The starting design was a 118-residue nanobody, modelled against a putative glyoxalase/bleomycin resistance protein/dioxygenase from Sordariomycetes. It lay across a helix and the neighbouring strands of the target. Binding was predicted by computation throughout, and neither the structures nor the outcomes were measured.

Target sequence: MATDASIEKVLSPAALAHVVLQTSQYEPMVAFHKAFLGAHATFENASLSFLTYDEEHHRVAILQVPSTKTKDPVSASMAHMAFSFNSLKDLLQAYLQREARGIAPIWTFNHGPTTSMYYQDPDGNKTETQVDNFETVD

Starting nanobody: EVQLVESGGGLVQPGGSLRLSCAASGYISSILITGWYRQAPGKGREFVAAIFRSGSTVYADSVKGRFTISRDNSKNTVYLQMNSLRAEDTAVYYCAAFPNGPGGSVYWGQGTQVTVSS

Predicted complex (target, then binder):
Amino acid sequence: MATDASIEKVLSPAALAHVVLQTSQYEPMVAFHKAFLGAHATFENASLSFLTYDEEHHRVAILQVPSTKTKDPVSASMAHMAFSFNSLKDLLQAYLQREARGIAPIWTFNHGPTTSMYYQDPDGNKTETQVDNFETVD
Amino acid sequence: EVQLVESGGGLVQPGGSLRLSCAASGYISSILITGWYRQAPGKGREFVAAIFRSGSTVYADSVKGRFTISRDNSKNTVYLQMNSLRAEDTAVYYCAAFPNGPGGSVYWGQGTQVTVSS
Repeated sequence: MATDASIEKVLSPAALAHVVLQTSQYEPMVAFHKAFLGAHATFENASLSFLTYDEEHHRVAILQVPSTKTKDPVSASMAHMAFSFNSLKDLLQAYLQREARGIAPIWTFNHGPTTSMYYQDPDGNKTETQVDNFETVD
Repeated sequence: EVQLVESGGGLVQPGGSLRLSCAASGYISSILITGWYRQAPGKGREFVAAIFRSGSTVYADSVKGRFTISRDNSKNTVYLQMNSLRAEDTAVYYCAAFPNGPGGSVYWGQGTQVTVSS
């Protein structure tokens, strides 16, 4: 290196590419995340599904591992994933579309900086949809 | 539990106005957002407008500039003032209340019919 790279911070990644969810209930988990995110599979077989809702190859992957145990709420884990909407109107419209598919939030919450709706997938993982409370022009 | 009752629907000519009311009762202190949705014949229900507890408002693009949502806290009532009505505004209008906190159930009214026809 021509620069003194040893004293600079580690370069940050460009983006979070995707998350993989391990499960023993593959079919319900795939169905939930397709409906929840308005997603489709770019690849899918009996044990692996790559789901996306944009130009990325996958945002969420569902991986069947039959030995996966039921979620333990008192063990350390990822508390939830959060997905942003561009506006409150989109958040509230998505709520209606999810409700029509039998997917209802487990609670709604104002965190101060965001308005959030929390859902739970078949494995008990919490997923959040949200928008900034300090409304920008949408 | 929250109960919502809509009123103010009716038949109106294009270019006319109506004011819808959504009266809330029950455990209303927890309501974060009150909004209006509508369902036209043969279509899915769609977002129209919403008002936060703080007073901030948001509108669907199709109604922005023509519809105004407001609240009278003394009557626990949210209003939708609909001006410059068009045939495509014909729908059943539903009030919805989104609580803040656990038990995240959304409360719905029974709907009020708005018909825009000459």

Residues are numbered sequentially along each chain, not by an antibody scheme. The nanobody's framework residues Tyr37, Arg45, Phe47 and Trp108 covered the target helix around Lys89, Leu92 and Leu96, and its Asp61 formed a salt bridge with that lysine. In CDR2, Phe52 and Val58 rested on target Leu88, while Leu32 of CDR1 met target Asn110. CDR3 ran along the target strand bearing Trp107 and Thr108, making backbone hydrogen bonds. Each step applied substitutions to the best nanobody so far, the incumbent, and was judged against it.

The first step, F98Y in CDR3, reduced predicted binding. Phe98 had packed against the target's Leu92, Tyr95 and Met117, whereas the tyrosine variant could not be placed with confidence. The added hydroxyl may have been hard to accommodate in so nonpolar a patch.

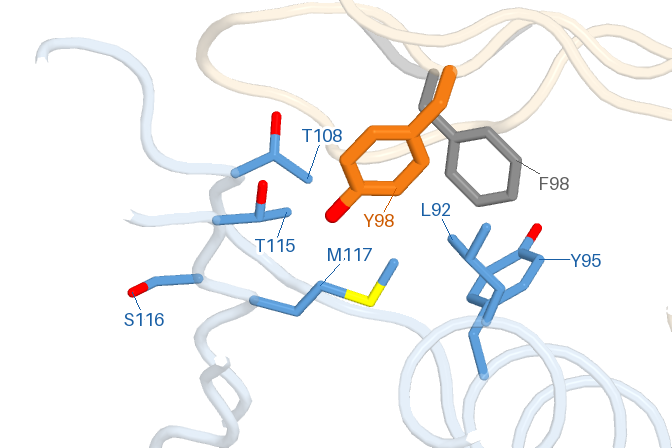
F98Y near target Leu92, Tyr95 and Met117, with the old side chain in gray, the new one in orange and target residues in blue. Here and below, any dashes link polar atoms that lie close in one sampled model; the text counts only contacts that most of the models share.

With Y59K/F98L, the modelled interaction got weaker. Tyr59 in CDR2 had only grazed target Lys89, and Phe98 had occupied the patch just described. No reliable pose emerged. A new positive charge near the target lysine and the loss of the aromatic ring were both plausible costs, but the pair did not separate them.

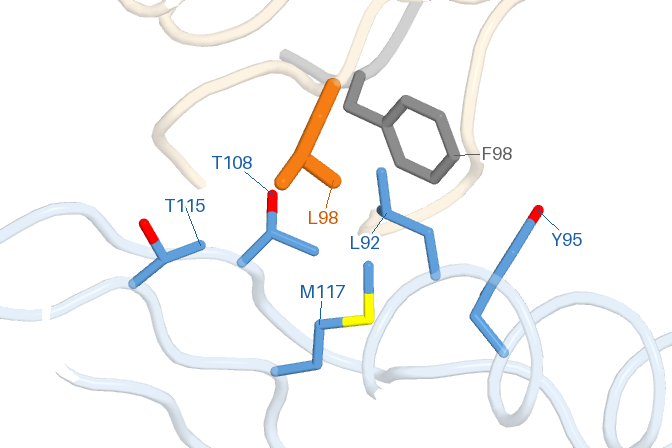
F98L beside target Leu92, Tyr95 and Met117.

The CDR2 variant A50T was predicted to bind more weakly. Ala50 had lightly touched target Leu92, and with threonine the binding geometry became uncertain. There may have been little room for a branched side chain against the helix.

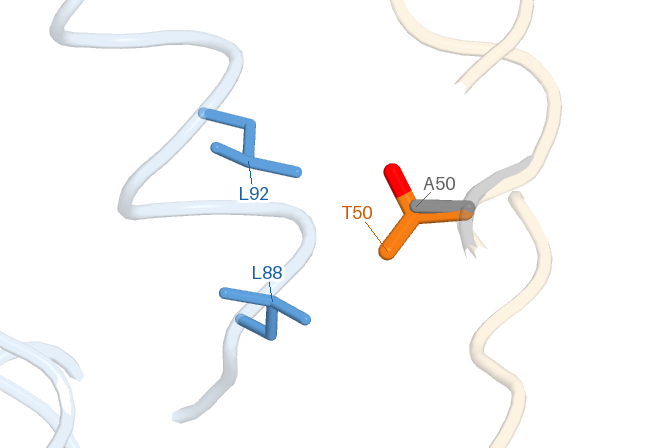
A50T near target Leu88 and Leu92, with the variant overlaid on the earlier design's pose.

Combining A50L/F98Y lowered predicted binding. The alanine and phenylalanine had both bordered target Leu92, and the model gave no dependable arrangement for their replacements. Since F98Y had been unfavorable alone, this step said little about leucine at position 50.

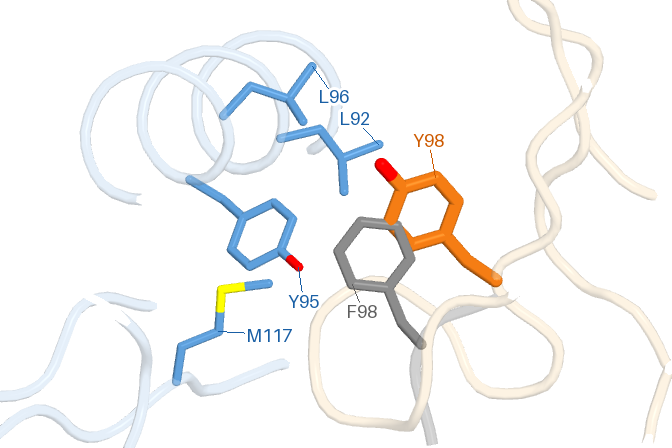
F98Y among target Leu92, Tyr95, Leu96 and Met117.

L32Y/G104Y weakened the modelled interaction. Leu32 had packed on target Asn110, and Gly104 in CDR3 had skimmed the target from Pro105 to Trp107. Either new ring might have crowded the strand, but without a trustworthy pose neither could be singled out. The starting design remained the incumbent.

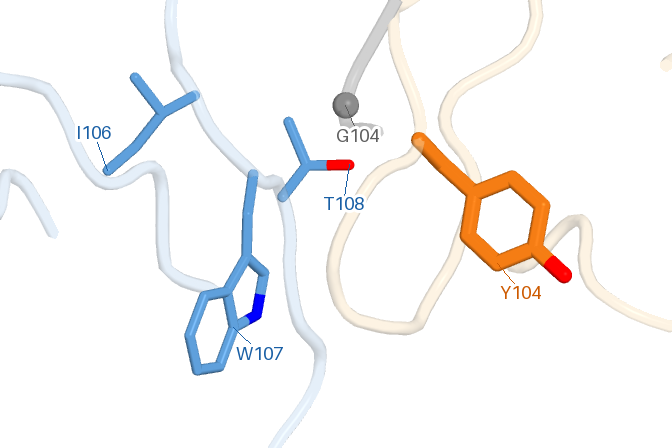
G104Y alongside target Ile106, Trp107 and Thr108.

F52Y in CDR2 improved predicted binding and was carried forward. Phe52 had packed on target Leu88. Tyrosine kept that contact, added packing on target Thr115, and hydrogen-bonded to both Thr115 and Asn133. The site apparently suited a side chain with a nonpolar body to cover the leucine and a polar tip to reach its neighbours.

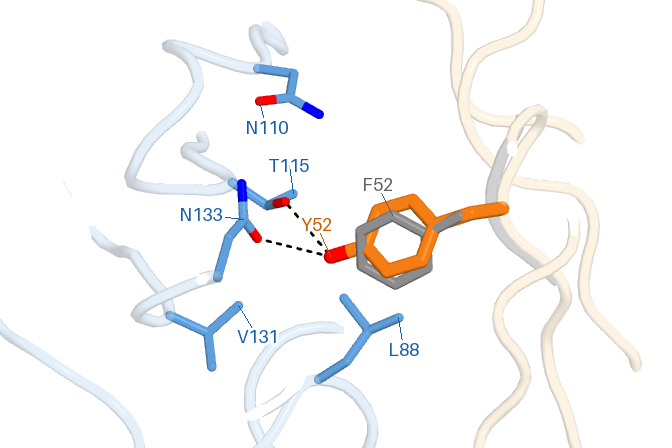
F52Y with target Leu88, Thr115 and Asn133.

After G101L in CDR3, the nanobody was predicted to bind more weakly. Gly101 had formed a backbone-to-backbone hydrogen bond with target Thr108, but leucine only brushed Trp107 and Thr108. The backbone bond between nanobody Gly103 and target Ile106 disappeared too. Glycine's small size and conformational freedom probably allowed the loop to pair closely with the strand.

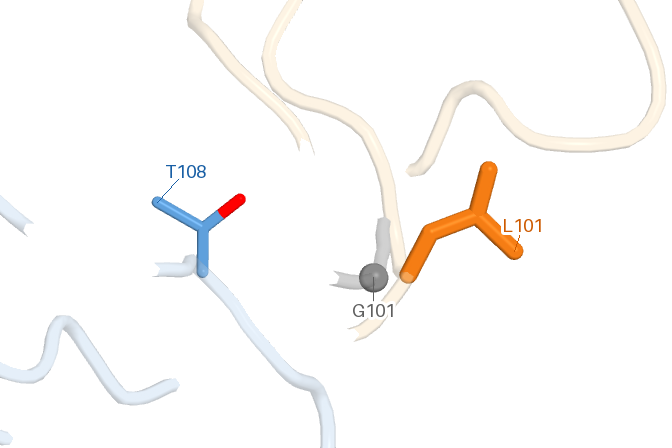
G101L next to target Thr108.

I33K/G101N sharply reduced predicted binding. Ile33 in CDR1 had packed on target Leu88, and Gly101 had paired with target Thr108. The variant had no well-defined pose. Placing a charge against a leucine and disturbing the backbone pairing could each have contributed.

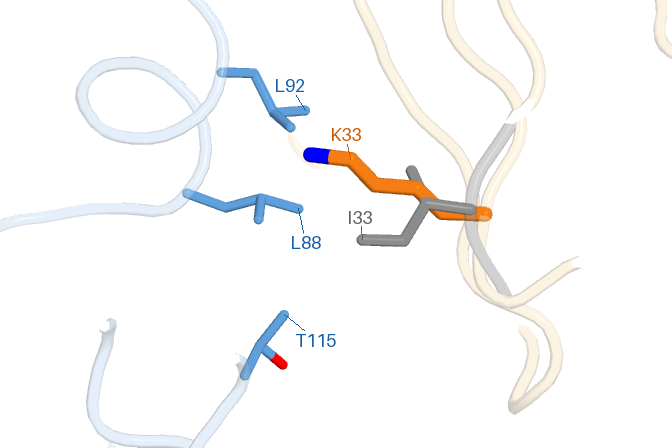
I33K near target Leu88, Leu92 and Thr115, with the variant superimposed on the earlier design's pose.

The modelled interaction got weaker with P99E in CDR3. In the incumbent, Pro99 made only marginal contact with target Thr108. Glu99 formed a backbone hydrogen bond to it, and nanobody Val58 gained packing on target Lys89. These gains did not explain the decline, although proline's rigidity may have helped to shape the loop.

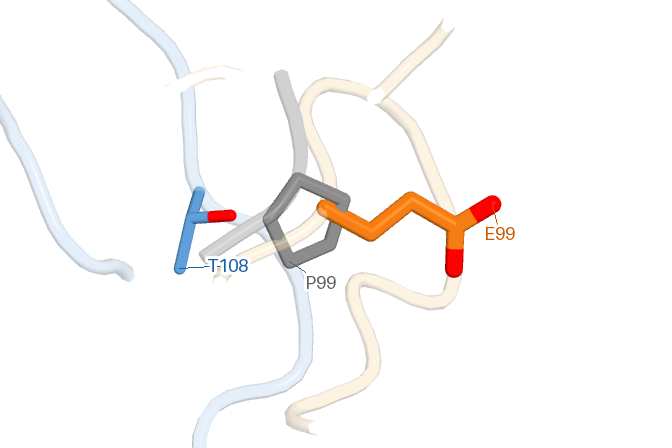
P99E next to target Thr108.

V58I in CDR2 left predicted binding reduced. Val58 had packed on target Leu88, at the beginning of the helix, and the isoleucine variant could not be positioned reliably. Extra hydrocarbon bulk seemed to offer no benefit there.

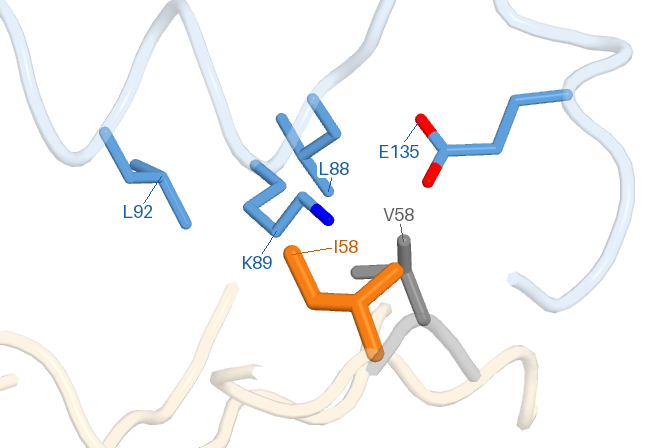
V58I near target Leu88, Lys89, Leu92 and Glu135.

The V58D variant was predicted to bind more tightly and became the incumbent. Where valine had simply packed on target Leu88, aspartate packed on Leu88 and Lys89 and hydrogen-bonded to the backbone of both. The first turn of a helix exposes amide NH groups and carries a partial positive charge. A short carboxylate suits both features, so Asp58 probably acted as a helix cap.

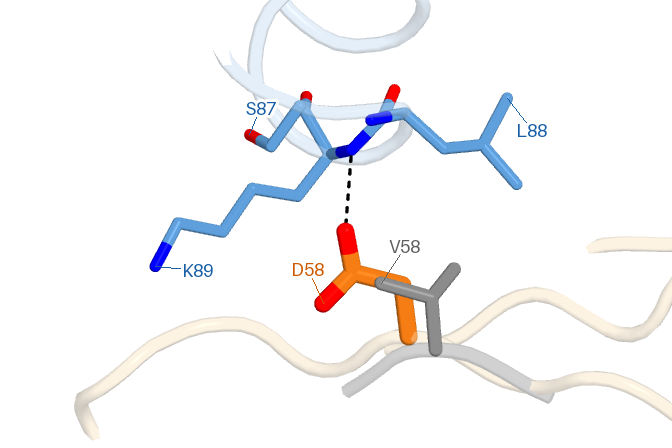
V58D beside target Ser87, Leu88 and Lys89.

Predicted binding was essentially unchanged by P102W in CDR3. Tryptophan packed on target Trp107, as proline had, while nanobody Asn100 lost its hydrogen bond to the backbone of target Asn110. The larger ring brought no evident net gain, and Pro102 stayed.

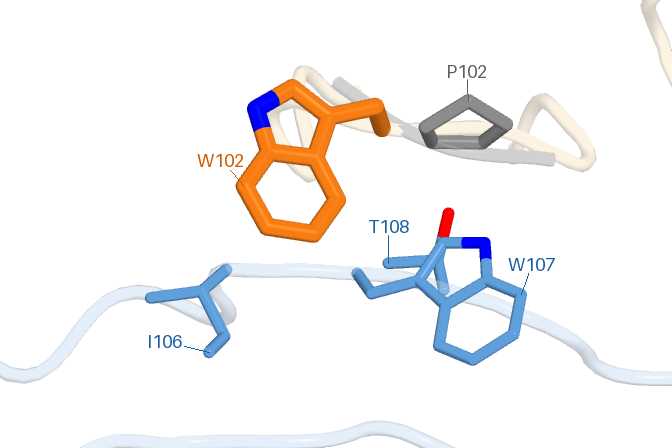
P102W with target Ile106, Trp107 and Thr108.

Y52K/R53S in CDR2 strengthened the modelled interaction, and both substitutions were kept. In the incumbent, Tyr52 packed on target Leu88 and Glu135 and hydrogen-bonded to Thr115; Lys52 retained only the Leu88 contact. Arg53 had scarcely reached target Asp138, and Ser53 had no consistent partner. Elsewhere, nanobody Ile33 gained packing on target Leu92, and nanobody Trp108 on target Tyr95. Replacing the bulky side chains may have let the surfaces settle together, but neither substitution could be credited alone.

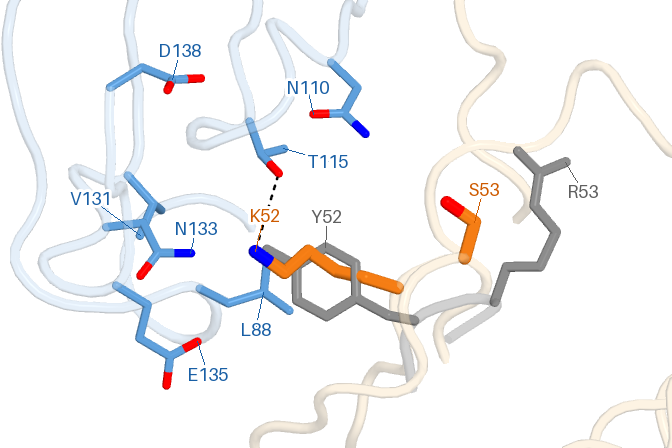
Y52K/R53S near target Leu88, Thr115, Asn133, Glu135 and Asp138.

D58F/N100L was predicted to bind much more weakly. Phe58 still packed on target Leu88 but could not make aspartate's hydrogen bonds to the helix backbone. In CDR3, Leu100 packed on target Phe109 and gave up asparagine's bond to the Asn110 backbone. Nanobody Ile33 gained contact with target Leu88, but Pro99 lost its bond to target Thr108, and Trp108 its packing on target Tyr95. Nonpolar contact appeared a poor exchange for these polar anchors, though the loss could not be divided between the sites.

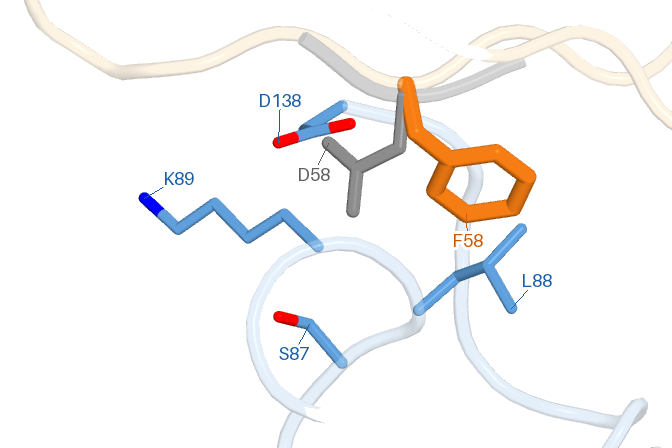
D58F near target Ser87, Leu88, Lys89 and Asp138.

With F98V/N100Q, predicted binding improved, making this variant the incumbent. Of Phe98's target partners Leu92, Tyr95 and Met117, valine kept only Tyr95. Gln100 preserved the hydrogen bond to the target Asn110 backbone and added packing on Phe109, plausibly through its extra methylene.

The interface also shifted. Nanobody Ile33 gained target Leu88, while Lys52 packed on target Thr115 and bonded to the Asp132 backbone. In the framework, Tyr37 lost its hydrogen bond to target Leu92, Phe47 its packing on that residue, and Arg45 its packing on target Leu96. The gain belonged to the pair, which showed that an aromatic ring at position 98 was dispensable in this setting.

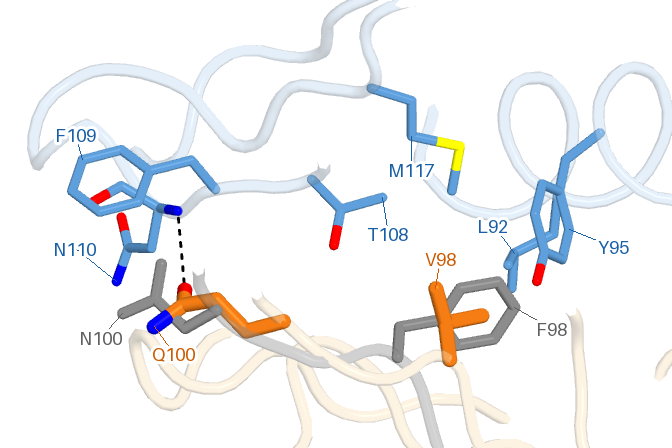
F98V/N100Q with target Leu92, Tyr95, Phe109, Asn110 and Met117.

I33K/S53R made the modelled interaction far weaker. By then Ile33 packed on target Leu88, Leu92 and Thr115, and Ser53 hydrogen-bonded to target Asn110. No credible pose was found for the variant. Lysine at position 33 had now accompanied a large decline twice, consistent with a cost for burying charge, although it was never tested alone.

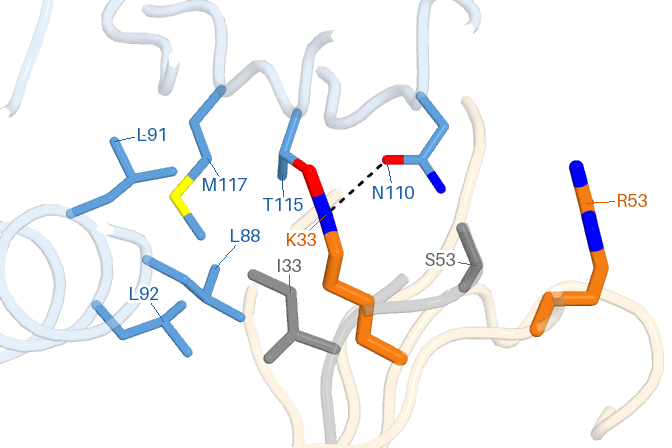
I33K/S53R near target Leu88, Leu92, Asn110 and Thr115.

Predicted binding fell steeply with L32F/P99K. Phe32 packed on the same target residues as leucine, namely Thr108, Phe109, Asn110 and Thr115, and Lys99 kept proline's backbone bond to Thr108. However, nanobody Ile33 lost its packing on target Leu88, Leu92 and Thr115, while framework Tyr37 and Arg45 regained helix contacts. Either the larger ring or the loss of proline may have tilted the nanobody, at a cost the framework did not recover.

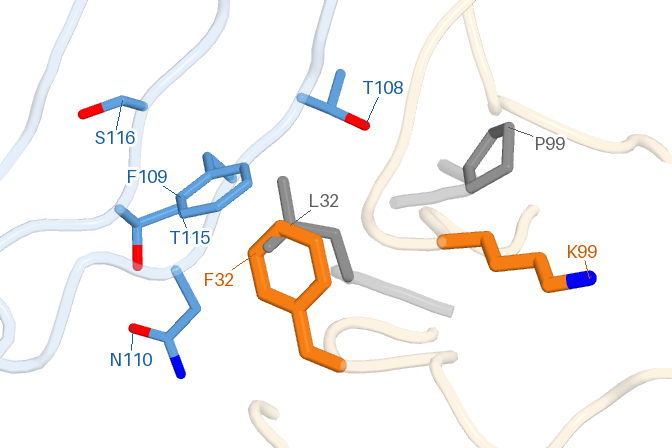
L32F/P99K beside target Thr108, Phe109, Asn110 and Thr115.

The I33M variant was predicted to bind far more weakly. Methionine kept isoleucine's contacts with target Leu88 and Leu92 but exchanged Thr115 for Met117. Nanobody Asp58 gained a hydrogen bond to target Ser87 and lost its packing on Leu88. In CDR3, Gly103 lost its backbone bond to target Trp107, and Val106 its contact with target Glu99. Hydrophobicity alone was evidently insufficient: isoleucine's compact, branched shape probably helped to seat the whole interface.

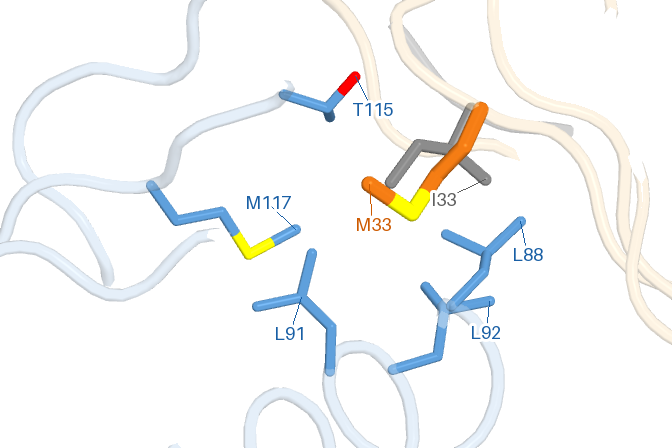
I33M among target Leu88, Leu92, Thr115 and Met117.

The best design overall was the incumbent established by F98V/N100Q. It carried F52K/R53S/V58D/F98V/N100Q relative to the start, had a confidently modelled interface, and was predicted to bind far more tightly than the starting nanobody.

Final nanobody: EVQLVESGGGLVQPGGSLRLSCAASGYISSILITGWYRQAPGKGREFVAAIKSSGSTDYADSVKGRFTISRDNSKNTVYLQMNSLRAEDTAVYYCAAVPQGPGGSVYWGQGTQVTVSS

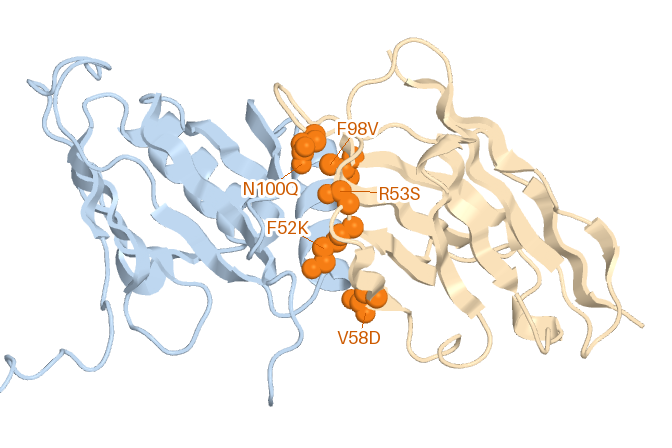
The whole final complex, with the target in pale blue, the nanobody in pale orange and side chains that differ from the start as orange spheres.

On the target helix, the predictions favored closely fitted nonpolar side chains with a polar cap at the end. Nanobody Ile33 covered target Leu88 and Leu92, with small Ala50 also against Leu88, while Asp58 bonded to the backbone of target Leu88 and Lys89. Farther along, nanobody Val98 and Val106 met target Tyr95, and Tyr37, Val106 and Trp108 covered target Leu96.

Along the strand, the predictions favored a CDR3 able to pair through its backbone, with Pro99, Gly101 and Gly103 bonding to the target from Ile106 to Thr108, and Leu32 packed alongside. Nearby, they favored side chains that combined packing with hydrogen bonding: Gln100 against target Phe109 and Asn110, and Lys52 reaching past target Leu88 and Thr115 to Asp132 and Asn133. Small, polar Ser53 added a bond to target Asn110.

The predictions argued against replacing Ile33, Pro99 or Gly101, enlarging Ala50, adding a hydroxyl to a ring at position 98, or putting larger hydrophobes at position 58. Aromatic rings at positions 32 and 104 were also suspect, though tested only in pairs. Overall, the models favored snug packing and satisfied backbone hydrogen bonds over added hydrophobic bulk.